The starting design is an 84-residue helical minibinder that sits against a ricin B lectin domain-containing protein from Streptomyces. None of the binders described here has been made or assayed, so every structure and every effect on binding is a computed prediction.

Target sequence: MRMPQRLTVVIGTATALAGSLFVATPASAGTASVASDTYYYKNLASGRCLTEGNSPYNYTVVKRCDSSASQQWFHEYLGGSFTVRNQFSGQCLETSRGHGGQPWGYPCNGGVGEKWIMRNHGNGRVSFESVSYPGQCLEADPLGRAEEVVLWDCSYAANQLWYS

Starting binder sequence: MSREERLREFERRLGAAERKADEILDRRGTLEAADVREILAAGRFPPDDPTYLILSRYMSYGPVTRDDFARLSRYVRRHFRARQ

This is the structural model for those sequences.
Amino acid sequence: MRMPQRLTVVIGTATALAGSLFVATPASAGTASVASDTYYYKNLASGRCLTEGNSPYNYTVVKRCDSSASQQWFHEYLGGSFTVRNQFSGQCLETSRGHGGQPWGYPCNGGVGEKWIMRNHGNGRVSFESVSYPGQCLEADPLGRAEEVVLWDCSYAANQLWYS
Amino acid sequence: MSREERLREFERRLGAAERKADEILDRRGTLEAADVREILAAGRFPPDDPTYLILSRYMSYGPVTRDDFARLSRYVRRHFRARQ
Repeated sequence: MRMPQRLTVVIGTATALAGSLFVATPASAGTASVASDTYYYKNLASGRCLTEGNSPYNYTVVKRCDSSASQQWFHEYLGGSFTVRNQFSGQCLETSRGHGGQPWGYPCNGGVGEKWIMRNHGNGRVSFESVSYPGQCLEADPLGRAEEVVLWDCSYAANQLWYS
Repeated sequence: MSREERLREFERRLGAAERKADEILDRRGTLEAADVREILAAGRFPPDDPTYLILSRYMSYGPVTRDDFARLSRYVRRHFRARQ
């Protein structure tokens, strides 16, 4: 997994090596994210892409990768964590419940529920650990049958690892 | 209990669950969501145990073949080891 690249125009950047936490990018005047890279996140177990759903509850799901804006994400570094913001909606990946809770898209509000620790596991693979629920990671169905994505205890098994 | 002892006990319990699952598979060819209780009881996994919760969730999406169950067994092993 590539780290989000906000290195050139930001202040206070610390660089992490492979297998480390993502590091802060420096902030500077004019750091508008218009030119920020977007990422898609393919689940290592199922090959499906993280997608902001259009369900009645706006749950985030995995679907067949189709290059749509709903499957593209960008990040803002928050000093040890990141937002995970959807390109189509502009909303943040957010959770308010642990263990089996389903994250959803919600207007970005700076709350702890939209903060994620993104760990690099080598070979382009990352995990998403909830700041609200420490030790719990975003995971998909290890059999690749359900679209449901939930928080569960971090095991770093293939269904909790994502790559672009 | 030491990490090694916990791992050996977990494998003993999961092995019992796997043998129960094999019995059902031999008779019917697939596992169903309703089989989860019997399978996990054979391994003495109570309903609030992470292994029970994981298998209950991921077996609920349709029939589970022998290969599917083997994949879930590998997943719950990794999950258990990561928590030790």

The binder uses helix 3, helix 4 and the loop between them to cover a site made largely of target loops. On helix 3, L53 and I54 lie against the target's W152, while Y58 hydrogen bonds to the target's E139. In the binder's loop, Y61 hydrogen bonds to the target's E148. Helix 4 gathers D68, R71 and L72 around the target's L143, then continues through Y75, R78, H79, A82 and R83, which meet the target's stretch from W152 to N159.

Each mutant is built from the best design so far, called the incumbent, and is compared with it.

## Mutant 1: L53->Q

In terms of binding the target, L53->Q is predicted to leave the binder on par with the incumbent. The leucine on helix 3 rests against the target's W152, and the glutamine does the same. A polar side chain can also lie along a broad indole ring, which may be why this contact does not require leucine. The starting design remains the incumbent.

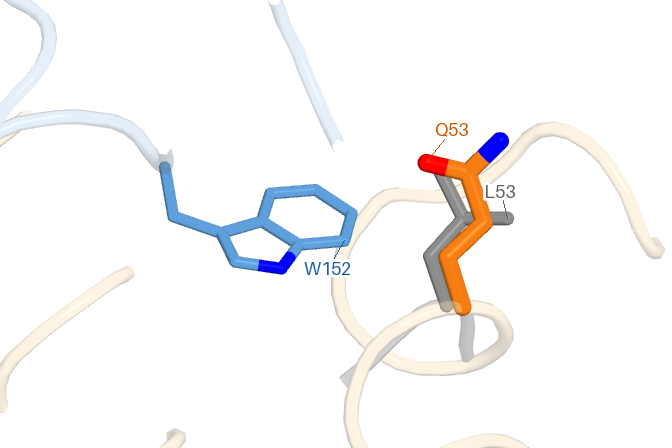
The L53->Q replacement beside the target's W152, with the old side chain in gray, the new one in orange and the target in blue. The close-ups each come from a single predicted structure, whose polar contacts are dashed; the text goes by what most predictions agree on, which may be fewer bonds.

## Mutant 2: L72->Q

The L72->Q mutant has a far lower predicted affinity than the incumbent. L72, on helix 4, makes a nonpolar contact with the target's L143. With glutamine there, the binder has no reliable modelled placement, so its new contacts cannot be read. A polar amide is plausibly a poor partner for the target's leucine, and the replacement is dropped.

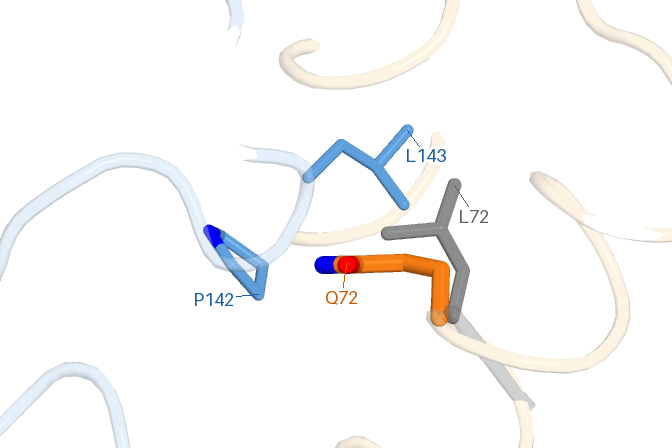
L72->Q laid onto the earlier design's pose, near the target's P142 and L143.

## Mutant 3: L72->V

For L72->V, the prediction points to a large loss of affinity. Valine is hydrophobic, like the leucine that meets the target's L143, yet this mutant also lacks a dependable pose. Polarity therefore cannot be the whole explanation at this position. Valine is shorter and branches next to the backbone, so it may fall short of L143 or suit the helix less well. The binder keeps L72.

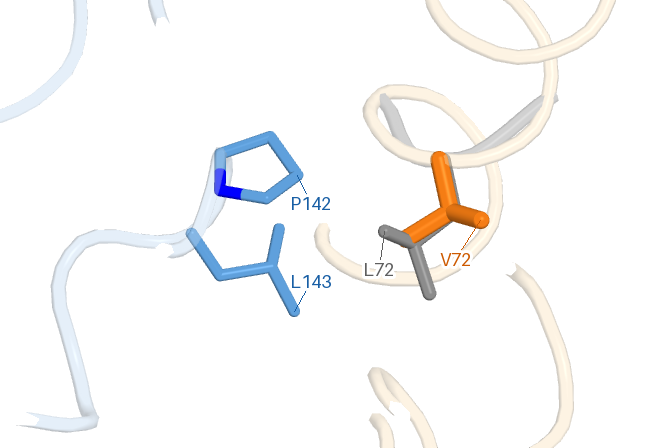
L72->V superimposed on the earlier design's pose, with the target's P142 and L143.

## Mutant 4: L72->A

In terms of computed binding, L72->A is a long step backward from the incumbent. Alanine leaves only a methyl group where leucine reaches the target's L143, and again the complex cannot be modelled with confidence. Because alanine favors helices, poor helix formation is an unlikely common cause of these losses. Together they suggest that the position needs both reach and nonpolar bulk. The incumbent is unchanged.

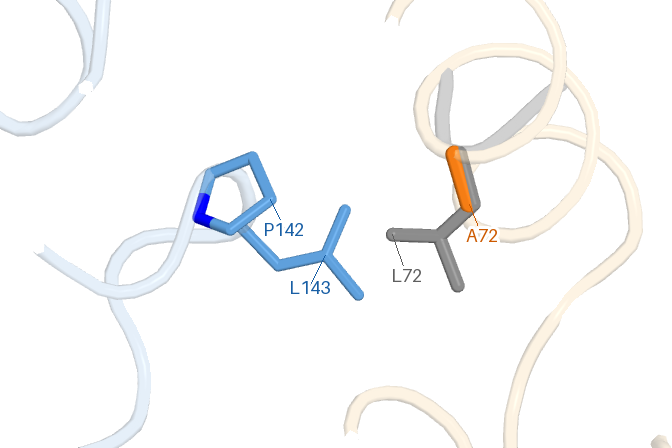
L72->A placed on the earlier design's pose, next to the target's P142 and L143.

## Mutant 5: D68->E

The D68->E mutant is expected to bind the target about as well as the incumbent. The aspartate on helix 4 touches the target's L143. The longer glutamate keeps that contact and adds a salt bridge to the target's R145. Pairing charges costs them some hydration and freedom of movement, which may cancel the attraction here. The replacement is not carried forward.

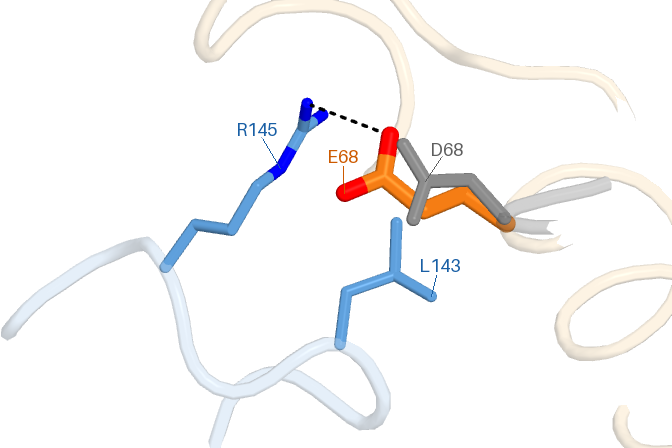
D68->E with the target's L143 and R145.

## Mutant 6: R57->V

Against the incumbent, R57->V is predicted to give a poorer binder. The arginine on helix 3 only grazes the target's G100, V150 and W152, and valine makes no consistent contact at all. Elsewhere, the binder's Y61 loses its hydrogen bond to the target's E148. A residue with little direct contact may thus still help to position its neighbors. R57 stays.

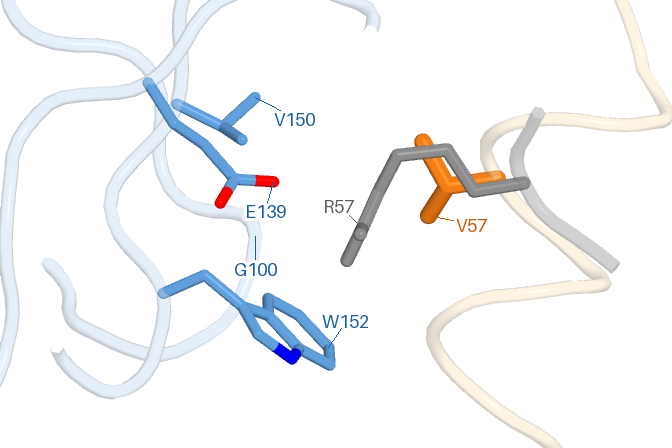
R57->V among the target's G100, E139, V150 and W152.

## Mutant 7: R71->F

R71->F makes the binder inferior to the incumbent in modelled binding. The arginine on helix 4 hydrogen bonds to the backbone of the target's P142 and leans on the adjacent L143. The phenylalanine mutant yields no trustworthy pose. Its ring cannot make that hydrogen bond and may be too bulky and rigid beside this target loop, but the cause remains uncertain. The replacement is set aside.

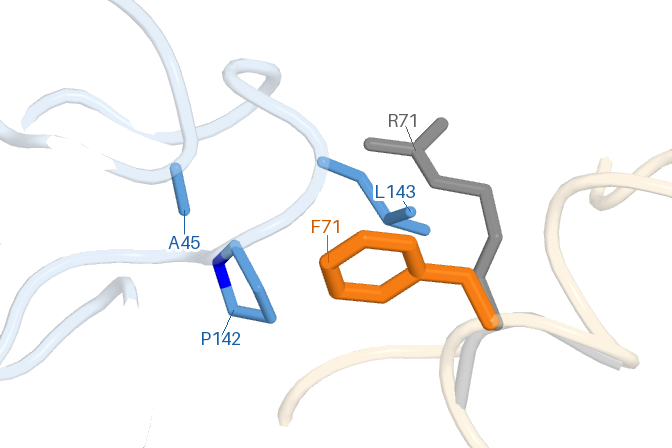
R71->F with the target's A45, P142 and L143.

## Mutant 8: R78->V

The R78->V mutant has a higher predicted affinity than the incumbent. Farther along helix 4, R78 hydrogen bonds to the backbone of the target's Y156 and touches the neighboring A157. Valine gives up the hydrogen bond and keeps the contact with A157. A compact nonpolar group may suit that alanine's methyl, without the cost of holding a long, charged side chain in place. The design with V78 becomes the incumbent.

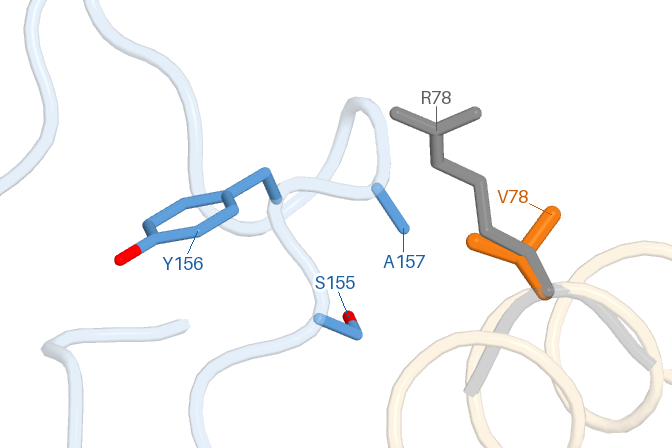
R78->V alongside the target's S155, Y156 and A157.

## Mutant 9: Y75->F

For Y75->F, the prediction signals a steep drop in affinity. The tyrosine on helix 4 hydrogen bonds to the target's E139 and lies against the target's A157 and N159. Phenylalanine preserves the packing but has no hydroxyl for the bond. Meanwhile, the binder's Y61 gains contact with the target's D141, and the binder's R83 stops packing against the target's D153.

One reading is that an aromatic ring near the charged E139 is acceptable only when it also supplies a hydrogen bond partner. The incumbent keeps Y75.

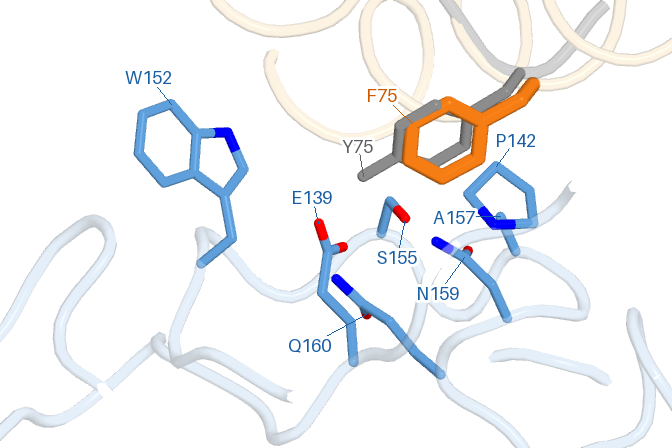
Y75->F amid target residues including E139, P142, A157 and N159.

## Mutant 10: R71->T

In terms of predicted binding, R71->T is an improvement over the incumbent. In the design carrying V78, R71 simply rests on the target's L143, without the backbone hydrogen bond seen at the start. Threonine retains the contact with a much smaller, uncharged side chain.

The contacts alone do not explain the gain, although a preference for a compact residue would fit both this result and the loss with phenylalanine. T71 joins V78 in the new incumbent.

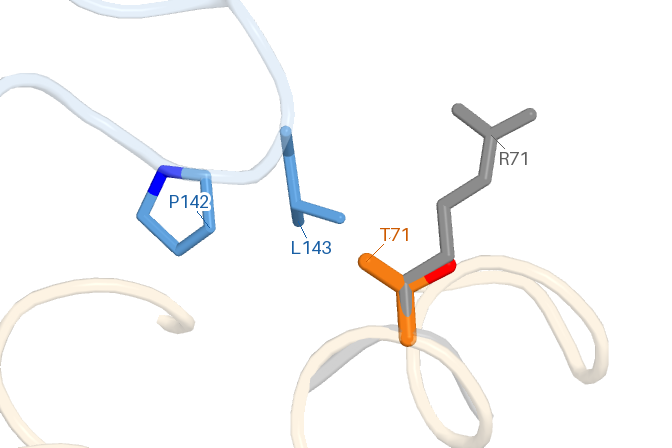
R71->T next to the target's P142 and L143.

## Mutant 11: L53->Q

Now made alongside T71 and V78, the L53->Q mutant is computed to bind about as well as the incumbent. Leucine and glutamine again both lie against the target's W152. A replacement can behave differently once other positions change, but the changes on helix 4 do not appear to alter this tolerance on helix 3. L53 is retained.

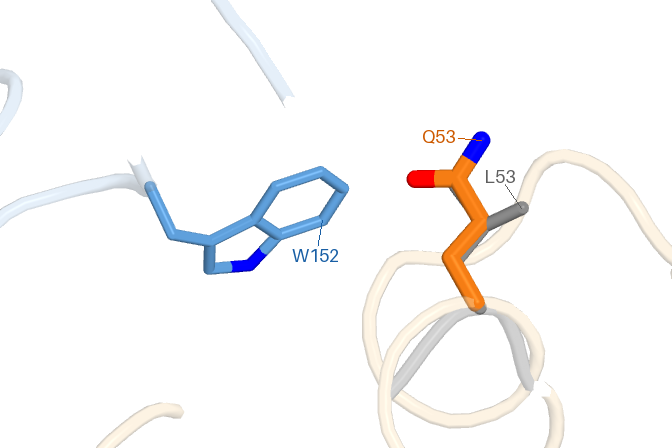
L53->Q shown with the target's W152.

## Mutant 12: Y75->I

Against the incumbent, Y75->I is predicted to give a better binder. Isoleucine keeps tyrosine's contacts with the target's P142 and A157, while losing the hydrogen bond to E139 and the contact with N159. The surrounding interface also shifts. The binder's Y58, Y61 and V78 gain contacts with the target's A140, D141 and S155, respectively. The binder's L72 loses a contact with the target's P142, and the binder's R83 loses its salt bridge to the target's D153.

The hydrogen bond from position 75 is therefore dispensable in this design, and its absence alone is unlikely to explain the phenylalanine result. Isoleucine may fit the nonpolar proline and alanine without pushing a ring toward E139. The comparison is imperfect, since the phenylalanine mutant carries R71 and this one T71. The incumbent now has T71, I75 and V78.

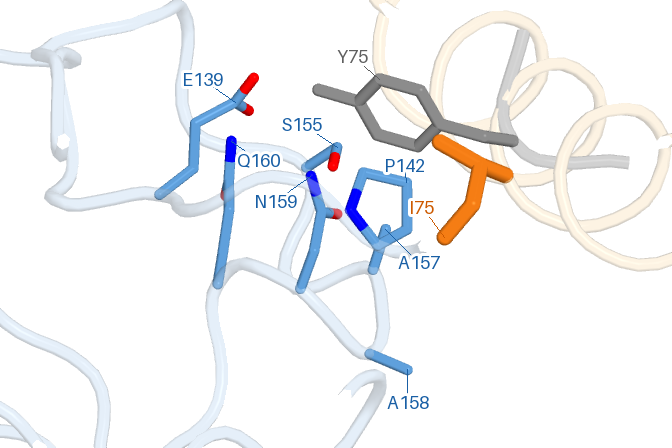
Y75->I amid target residues including E139, P142, S155, A157 and N159.

## Mutant 13: L72->M

L72->M is expected to make the binder inferior to the incumbent at binding the target. Methionine still reaches the target's L143, as leucine does. However, the binder's Y58 trades its packing against the target's A140 and D141 for a hydrogen bond to N159, and the binder's I54 gains contact with the target's W152.

A long nonpolar side chain seems enough to preserve the L143 contact, but leucine's branched shape may seat the surrounding interface better. The replacement is not kept.

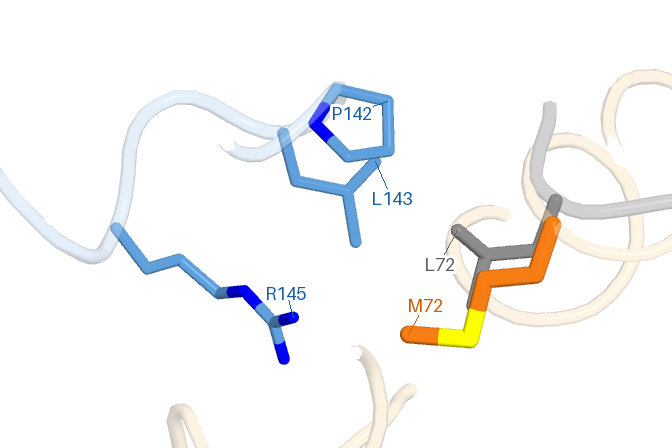
L72->M near the target's P142, L143 and R145.

## Mutant 14: I54->R

The I54->R mutant has a lower computed affinity than the incumbent. At this stage I54, on helix 3, only brushes the target's W152. Arginine lies against that ring and forms a salt bridge with the target's E139, while the binder's L72 and I75 gain contacts with the target's P142 and N159, respectively. In exchange, the binder's V78 loses the target's S155, and its Y58 again leaves the target's A140 and D141 for a hydrogen bond to N159.

The same shift of Y58 accompanies the loss with L72->M, which suggests that its packing matters more than the added contacts. I54 stays.

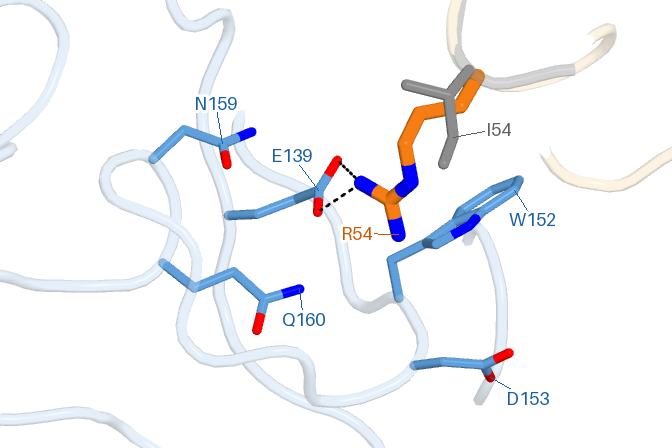
I54->R with the target's E139, W152, D153, N159 and Q160.

## Mutant 15: L72->Q

For L72->Q, now combined with T71, I75 and V78, the prediction is a large loss of affinity. The incumbent's leucine still meets the target's L143, and glutamine once more leaves the binder without a reliable placement. The gains elsewhere on helix 4 apparently cannot make up for losing this leucine, and the incumbent stands.

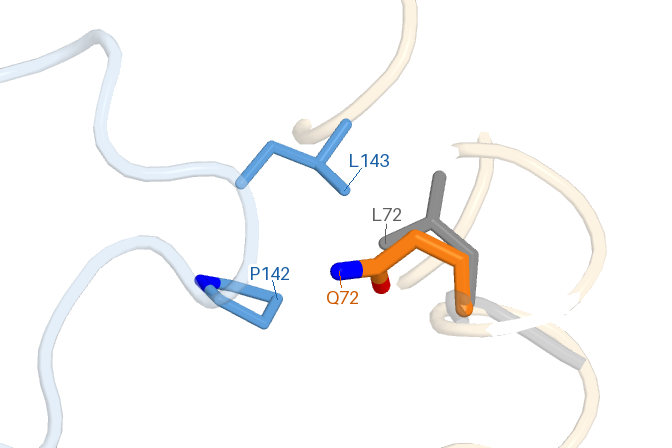
L72->Q overlaid on the earlier design's pose, beside the target's P142 and L143.

## The resulting design

The best design overall carries R71->T, Y75->I and R78->V, all on helix 4. It is predicted to bind far better than the starting design, and its interface is modelled with confidence.

Final binder sequence: MSREERLREFERRLGAAERKADEILDRRGTLEAADVREILAAGRFPPDDPTYLILSRYMSYGPVTRDDFATLSRIVRVHFRARQ

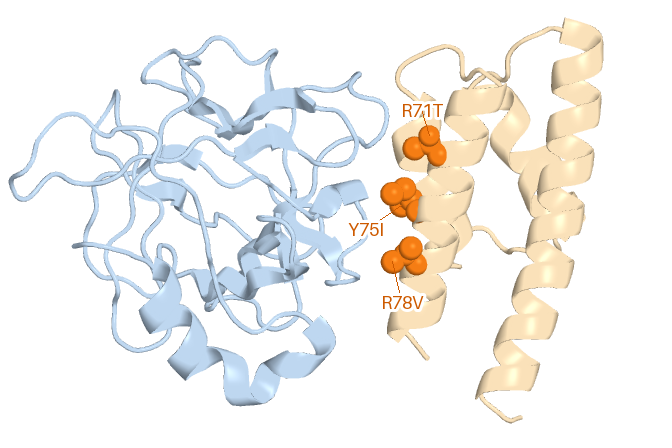
The whole final complex, with the target in pale blue, the binder in pale orange and the side chains that differ from the start as orange spheres.

## What this target wants from a binder

The predictions favor a close nonpolar fit around the target's P142, L143 and A157. Binder position 72 is the clearest requirement: leucine is preferred to methionine, and strongly preferred to glutamine, valine or alanine. Around it, compact side chains do well, with threonine at 71 against the target's L143, isoleucine at 75 against P142 and A157, and valine at 78 against S155 and A157.

The binder's Y58 and Y61 combine packing with hydrogen bonds to the target's E139 and E148. The target's R145 is held by the binder's loop backbone at G62 and P63 and by a salt bridge from D68, while the binder's H79 and A82 meet the target's S155. Of these binder positions only 68 is varied, so the roles of the others rest on the modelled structure alone. There is some latitude at 68, where glutamate serves about as well as aspartate, and at 53, where glutamine can stand in for leucine.

The predictions argue against phenylalanine at 71 or 75, arginine at 54, and valine in place of R57, which rests on the target's W152 in the final design. They do not reward an added salt bridge for its own sake. They favor keeping the binder's L72, preserving the contacts of Y58 and Y61, and presenting compact side chains at 71, 75 and 78, even at the price of a hydrogen bond.